Scientist: An exposed leucine near the end of a helix stands out at this site on the target, an AraC-like DNA-binding protein from Advenella incenata. The target sequence is: MFRSGSEADADSTGFTNGVNPSDHCLAGRVPNKQRQARHKLYTDITLWLYLNFGEASLTGTKVAQQFHISVRTLHKLFHEFNDSATFASFLNDIRMRNARNMLRDSLLGHLSVGDIGWLCGFSDSAHFGKVFKKYHSITPGQMRNRAHGDDEPEASC

The starting design, a 92-residue minibinder, is: MIFAQAYQLLRAFVAYQAKQVSKSKLSEKDKKEARKKIKKAEEYLKEMKKLAVELNKAEGGGAEKIEKKLKATIAKIQGLMDEVAKILAKAQ

A model of the two together, with the target as the first chain:
């Protein structure tokens, strides 16, 4: 009976692409079926995140539970397939890009900054504002004002 | 990931309409009707997520069939959002 803990044992960066020289059977150009399976799992996880990033308090633990893997395996998948990005930085990136898209959409202009933060998985609007400004270098309100000015020319002076 | 972006924007707009209904001067009867349609749109949003996952797994011609279902589901959501907008117009 095999335990599933032996895959993705690479402690190196993405340079090895999951191929380990000590696994002699992988020396040729034959596709690595275990790497292909890990890649499919990674893409399933990223799709799930693109659809579910609005869940409050979403953690690596909860995502690992969702996919019946360990938190260590989750982190290894992101290290292998996302150019050394962490799970946490990837989730933040998705949230921040989608928050910007929502703020820039003129049809959503009546949603408050706090409403958009909530939709992006933030339970605290002040925290959302700080994370947003750190990521985008301007506040959510400033992002919205720039976008709506571009879409609807401001003639206020 | 095109449909994931569409899903997120539709989810946000449905939330916007829910807020509009709650803040409106609509009668309680009209608010109840609008909220029922919003709940139905939320159910179709869940179906849209499910179909987006299925599309990602689809091979060949199966993807075309799932994409058609996705587009039909989006149209149902948009139709419900249009109905809510008509109800909201009563408060104008």
């Amino acid at each position: 009976m095999f335990r599933s803990g032996s895959e993705a044992d690479a402690d190196s960066t993405g340079f090895t692409n999951g191929v380990n020289p000590s696994d002699h059977c992988l020396a040729g150009r034959v596709p690595n079926k275990q790497r292909q399976a890990r890649h499919k799992l990674y893409t399933d996880i990223t799709l799930w995140l693109y659809l579910n990033f609005g869940e409050a308090s979403l953690t690596g633990t909860k995502v690992a539970q969702q996919f019946h893997i360990s938190v260590r395996t989750l982190h290894k998948l992101f290290h292998e397939f996302n150019d050394s990005a962490t799970f946490a930085s990837f989730l933040n990136d998705i949230r921040m890009r989608n928050a910007r898209n929502m703020l820039r959409d003129s049809l959503l202009g009546h949603l408050s900054v706090g409403d958009i933060g909530w939709l992006c998985g933030f339970s605290d609007s002040a925290h959302f504002g700080k994370v947003f400004k750190k990521y985008h270098s301007i506040t959510p309100g400033q992002m919205r004002n720039r976008a709506h000015g571009d879409d609807e020319p401001e003639a206020s002076c | 990931m095109i449909f994931a972006q569409a899903y997120q924007l539709l989810r946000a707009f449905v939330a916007y309409q829910a807020k509009q209904v709650s803040k409106s001067k609509l009668s309680e009867k009209d608010k109840k009707e609008a909220r029922k349609k919003i709940k139905k749109a939320e159910e179709y949003l869940k179906e849209m997520k499910k179909l987006a996952v299925e599309l990602n797994k689809a091979e060949g011609g199966g993807a075309e069939k799932i994409e058609k279902k996705l587009k039909a589901t989006i149209a149902k959501i948009q139709g419900l959002m249009d109905e809510v907008a008509k109800i909201l117009a009563k408060a104008q």

Colleague: That leucine is target L51, met by binder Y7, Q8 and K49. The binder's first helix also reaches the target loop around L108, while its second lies against target L47. All structures and binding effects here are computational predictions, not measurements. Each mutant is compared with the reference, the best design so far.

Scientist: True or false: with Y7W, the binder no longer binds as well as the reference.

Colleague: True, it is predicted to bind far less well. Both rings sit against target L51 from the first helix, and the mutant even adds contacts, from binder A4 to target L51 and binder N56 to target D44. The contacts don't explain the loss.

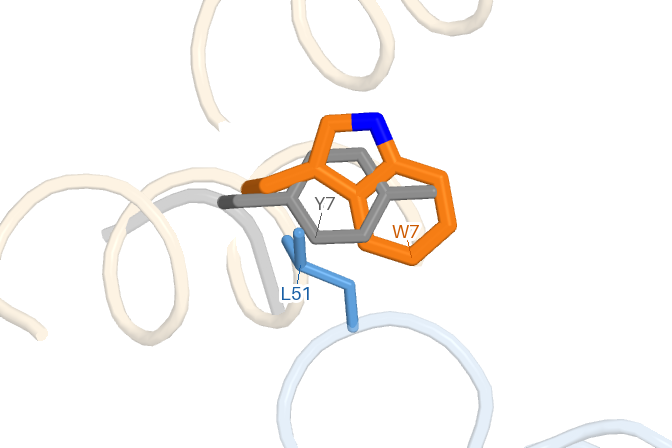
Y7W beside target L51, with the old side chain gray, the new one orange and target residues blue. Dashes in these pictures mark polar contacts in a single prediction; a bond that most other predictions lack is treated as absent in the text.

Scientist: With K49I, is binding tightened or loosened?

Colleague: Greatly loosened, by the look of the prediction. On the second helix, K49 rests against target L51 and hydrogen-bonds to target N52. Isoleucine's side chain cannot make that bond, which may be why the mutant has no reliable placement.

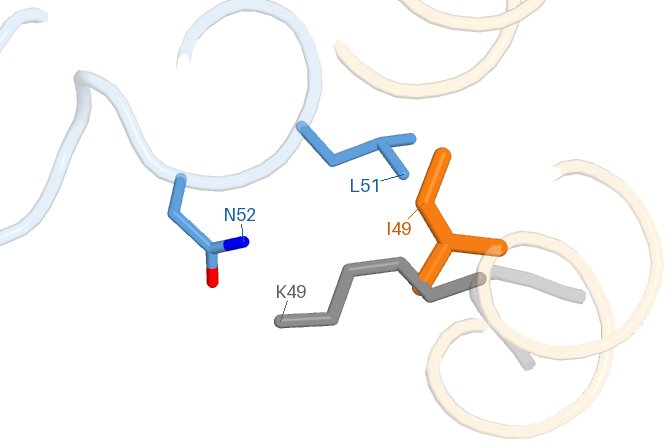
K49I laid onto the earlier design's pose, with target L51 and N52.

Scientist: I'm thinking about K57R. Worth it?

Colleague: Probably, yes. A gain in binding is predicted. K57, on the second helix, has no lasting partner, whereas arginine forms a salt bridge with target D44. That attraction seems to outweigh the like charge of nearby target K40. This mutant becomes the reference.

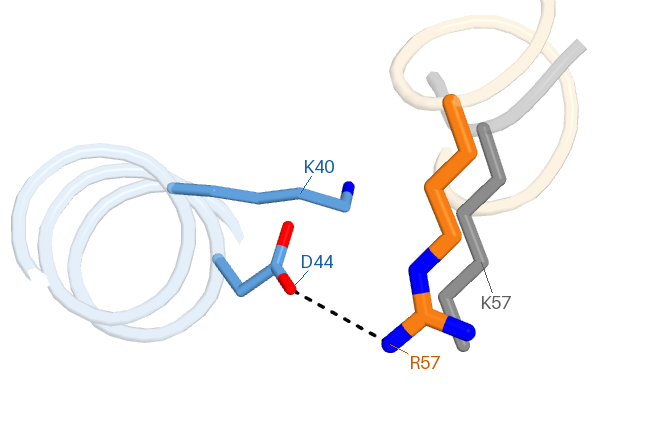
K57R with target K40 and D44.

Scientist: Compare the mutant combining A4G, Q8V and K19R with the reference: which binds more tightly?

Colleague: The reference, by a wide predicted margin. Along its first helix, A4 grazes target L47, Y50 and L51, Q8 hydrogen-bonds to the backbone of target Y50 and L51, and K19 pairs with target D115. The mutant's placement is uncertain. Glycine may loosen the helix and valine cannot supply those hydrogen bonds, but no single substitution can be blamed.

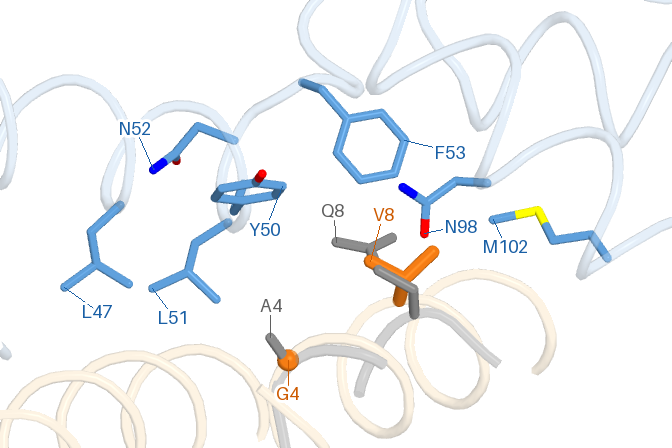
Q8V and A4G with target residues including L47, Y50, L51 and F53.

Scientist: Relative to the reference, is Y7H a tighter or looser binder?

Colleague: Much looser, as modelled. The smaller, more polar ring only brushes target L51, where tyrosine sits snugly, and binder A12 loses contact with target M102. Poorer hydrophobic coverage may contribute.

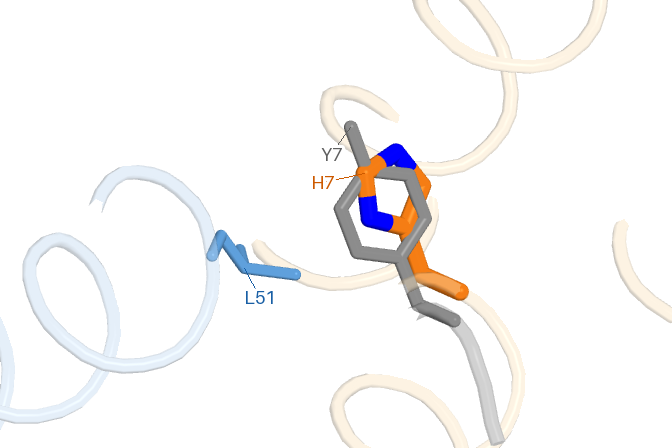
Y7H with target L51.

Scientist: True or false: A4F binds less well than the reference.

Colleague: True, weaker binding is predicted. Phenylalanine presses against target L47, Y50 and L51, which alanine only skims, and binder L9 gains contact with target D105. Added contact doesn't account for a loss, though the bulky ring might disturb how the first helix sits.

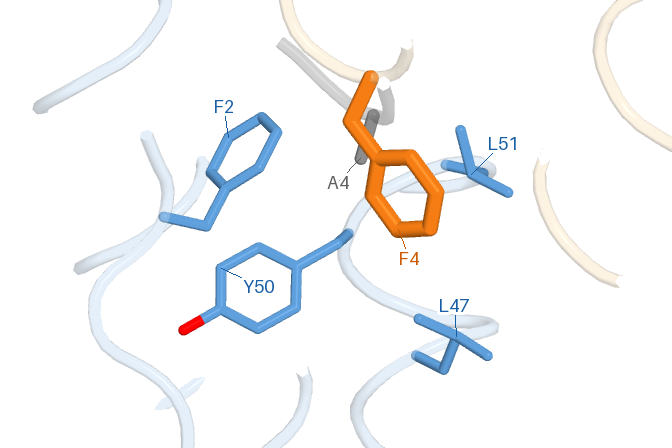
A4F with target F2, L47, Y50 and L51.

Scientist: Does R11T tighten or loosen binding?

Colleague: It loosens it sharply in the prediction. From the first helix, R11 lies against target L119 and hydrogen-bonds to its backbone. Threonine is probably too short to do the same, and no convincing bound arrangement emerges.

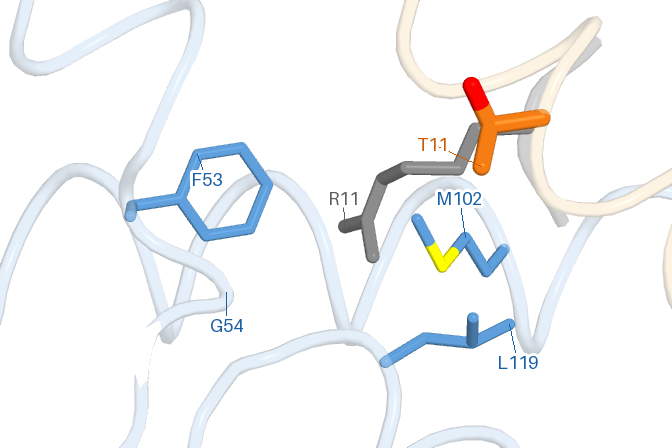
R11T with target F53, G54, M102 and L119.

Scientist: Would Y7M be worth making?

Colleague: Probably not; binding is predicted to fall steeply. With a flexible methionine replacing the ring against target L51, the binder cannot be placed reliably. Since tryptophan and histidine also fare badly, tyrosine's particular shape or hydroxyl seems to matter.

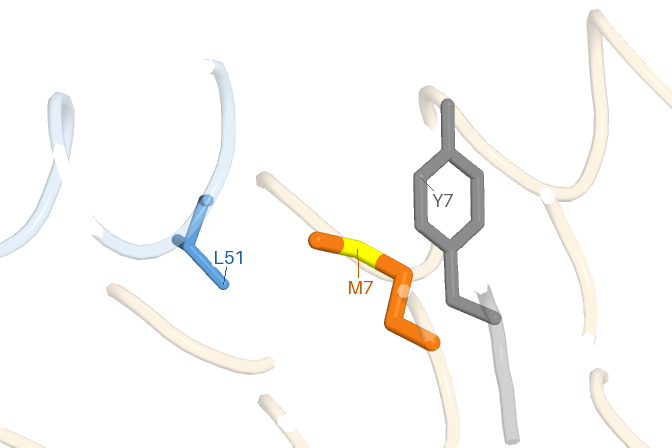
Y7M with target L51.

Scientist: Which binds more tightly, Y16N or the reference?

Colleague: The Y16N mutant, according to the prediction. Tyrosine, on the first helix, leans on target H110 and L111. Asparagine keeps those contacts, adds target L108, and hydrogen-bonds to the backbone of target L107, H110 and L111. Binder K19 and K23 also reach target H110. Loops often leave backbone groups unpaired, which probably suits an amide. Y16N joins K57R in the reference.

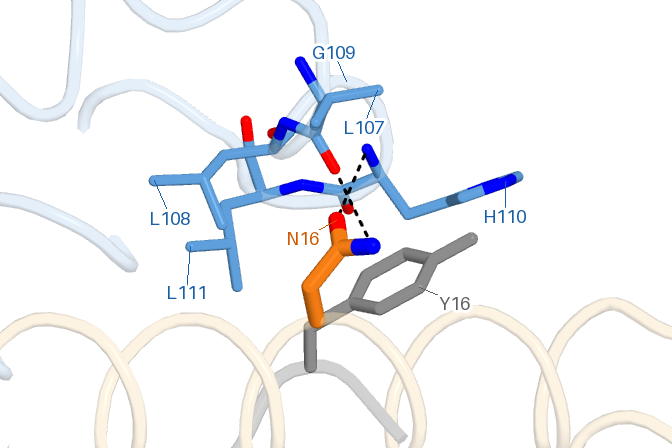
Y16N with the target loop from L107 to L111.

Scientist: Against that reference, is Q8V alone tighter or looser?

Colleague: Looser, as computed. Valine retains glutamine's contact with target F53 but gives up the hydrogen bonds to the backbone of target Y50 and L51. Binder N16 also loses its bond to target L111. Packing alone apparently cannot replace the amide.

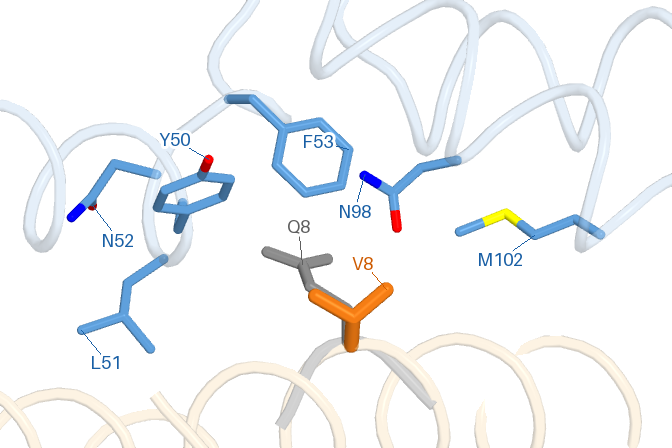
Q8V with target residues including Y50, L51 and F53.

Scientist: True or false: with M1H, F13H and V53M together, the binder no longer matches the reference.

Colleague: False; it is predicted to bind better now. At the binder's tip, H1 touches target L47 and Y50, where M1 reaches just Y50. In the first helix, H13 keeps phenylalanine's packing against target L107 and L108 and turns its contact with target D105 into a hydrogen bond. In the second, M53 settles against target D44, L47, W48 and L51, a patch valine hardly reaches. Better polar matching and fuller packing may both help, but their shares can't be separated. All three substitutions carry forward.

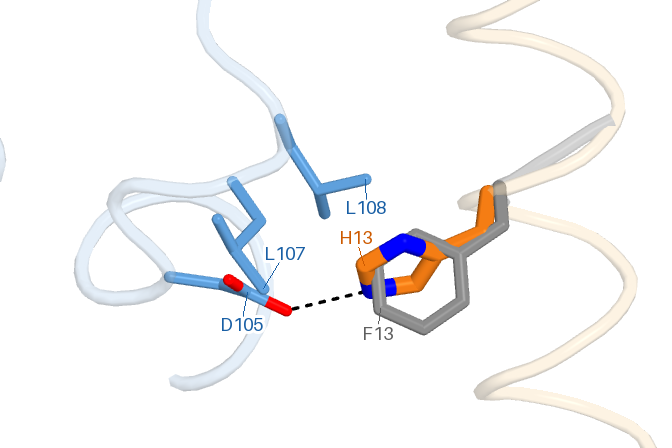
F13H with target D105, L107 and L108.

Scientist: With N56Q, is binding tightened or loosened?

Colleague: Seemingly neither, in the prediction. Either amide, on the second helix, hydrogen-bonds to target D44 and rests on target L47. A bond from the binder's backbone to target K40 gives way to one with the backbone of target T43, apparently an even trade. N56 stays.

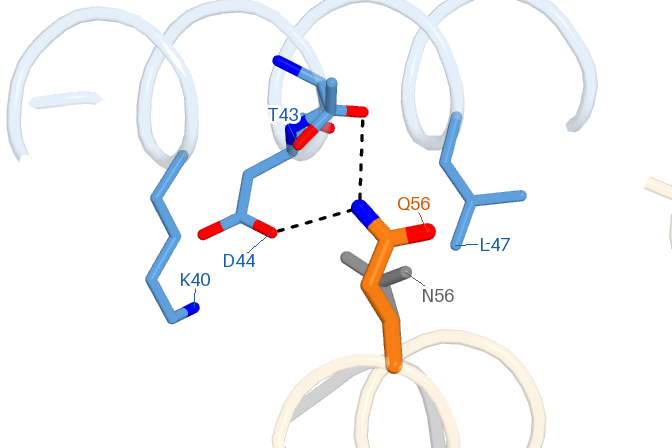
N56Q with target K40, T43, D44 and L47.

Scientist: How about L9R? Worth it?

Colleague: Not for binding; no change is expected. L9, on the first helix, scarcely meets target D105, and arginine finds no stable partner despite that nearby acid. Binder R57 regains its salt bridge with target D44, which the current reference lacks, without evident benefit. L9 stays.

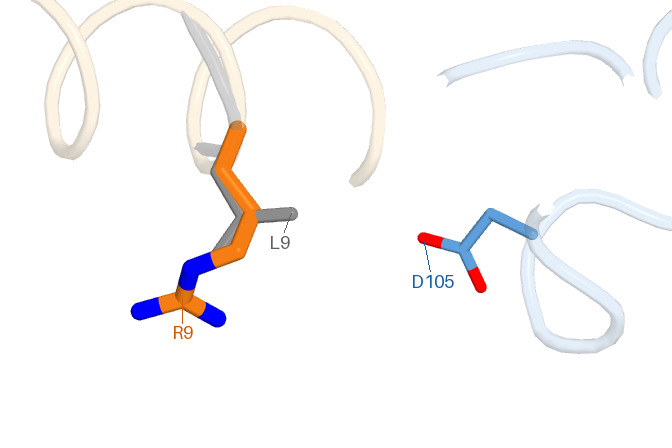
L9R with target D105.

Scientist: Compare the mutant carrying L9M, K19R and N56K with the reference: which binds more tightly?

Colleague: Neither; their predicted binding looks equivalent. Binder M9 has no persistent contact, and R19 preserves lysine's packing against target H110 and salt bridge with target D115. Binder K56 still touches target L47, bonds to target T43, and makes a salt bridge with target D44 in place of a hydrogen bond. Binder K49 adds packing against target N52. These look like comparable interactions, and the reference stands.

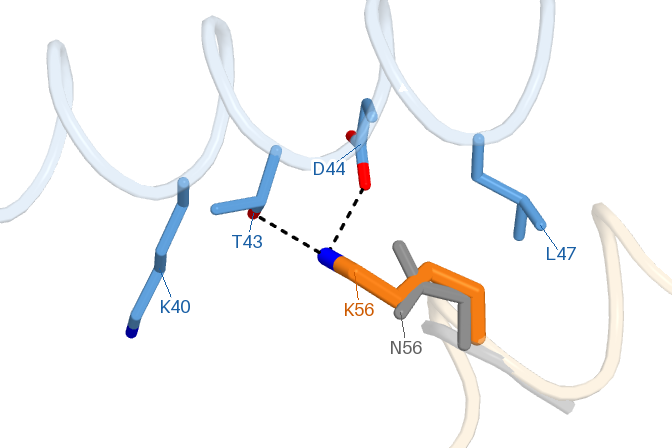
N56K with target K40, T43, D44 and L47.

Scientist: Is A15E a tighter or looser binder than the reference?

Colleague: Neither; modelled affinity is about the same. A15, on the first helix, touches target L119, and glutamate extends to target L111 too, without finding a charged partner. Binder K49 gains packing against target N52, while binder N56 loses its bond to target K40. A15 stays.

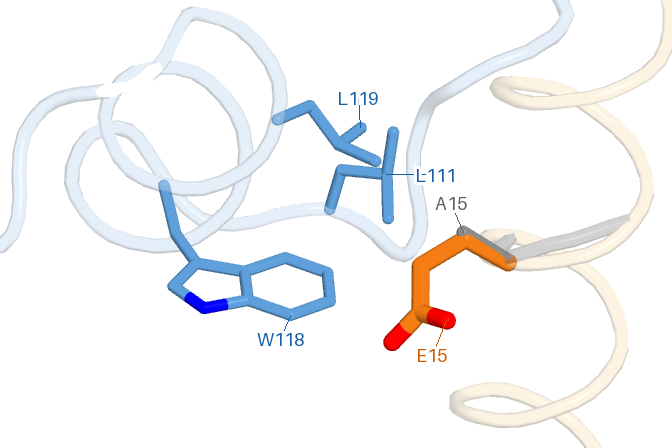
A15E with target L111, W118 and L119.

Scientist: True or false: combining A4V, N16Q and K23D weakens binding.

Colleague: False; it is expected to bind about as well. Binder V4 adds target Y50 to alanine's contact with target L51. Binder Q16 still bonds to the target loop's backbone, exchanging L111 for G109, and binder D23 hydrogen-bonds to target H110, whose backbone K23 engages. Keeping an amide at position 16 may preserve the fit. None of these carries forward.

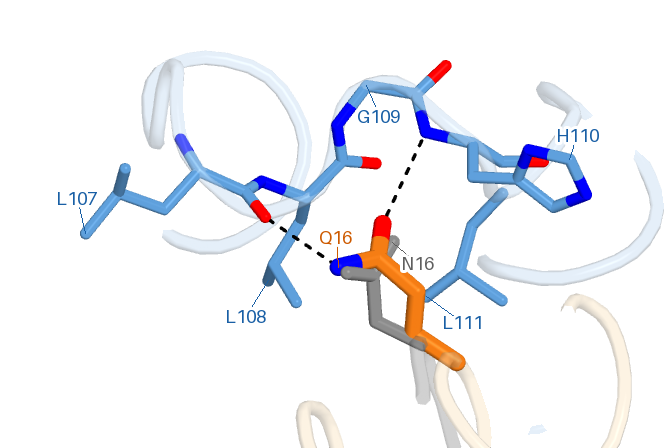
N16Q with the target loop from L107 to L111.

Scientist: Which design comes out best overall?

Colleague: The one with M1H, F13H, Y16N, V53M and K57R, predicted to bind far better than the start, with a confidently modelled interface. Its sequence is: HIFAQAYQLLRAHVANQAKQVSKSKLSEKDKKEARKKIKKAEEYLKEMKKLAMELNRAEGGGAEKIEKKLKATIAKIQGLMDEVAKILAKAQ

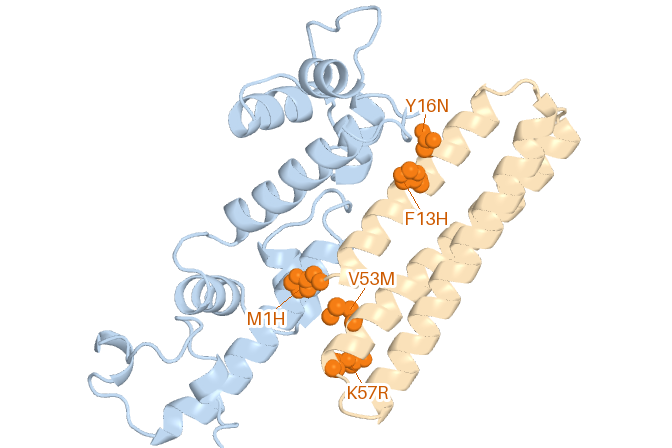
The final complex, with the target pale blue, the binder pale orange and side chains that differ from the start as orange spheres.

Scientist: So what does this target want from a binder?

Colleague: Around target L51, the predictions favor tyrosine at binder position 7, with Q8 and K49 supplying hydrogen bonds, while the long binder R11 reaches the backbone of target L119. Against the target loop, they favor an amide at position 16, and every confidently placed improvement keeps a basic residue at 19 near target D115. Histidines at binder positions 1 and 13 and methionine at 53 are favored as a set. Near target D44, polar or basic side chains suit position 56, and arginine suits 57, although its salt bridge is absent from the final model.

Binder positions 9, 15 and 23 tolerate the substitutions tried. The predictions argue against a bulky ring at position 4, replacing Y7, or trading the hydrogen-bonding side chains at 8, 11 and 49 for short, branched ones.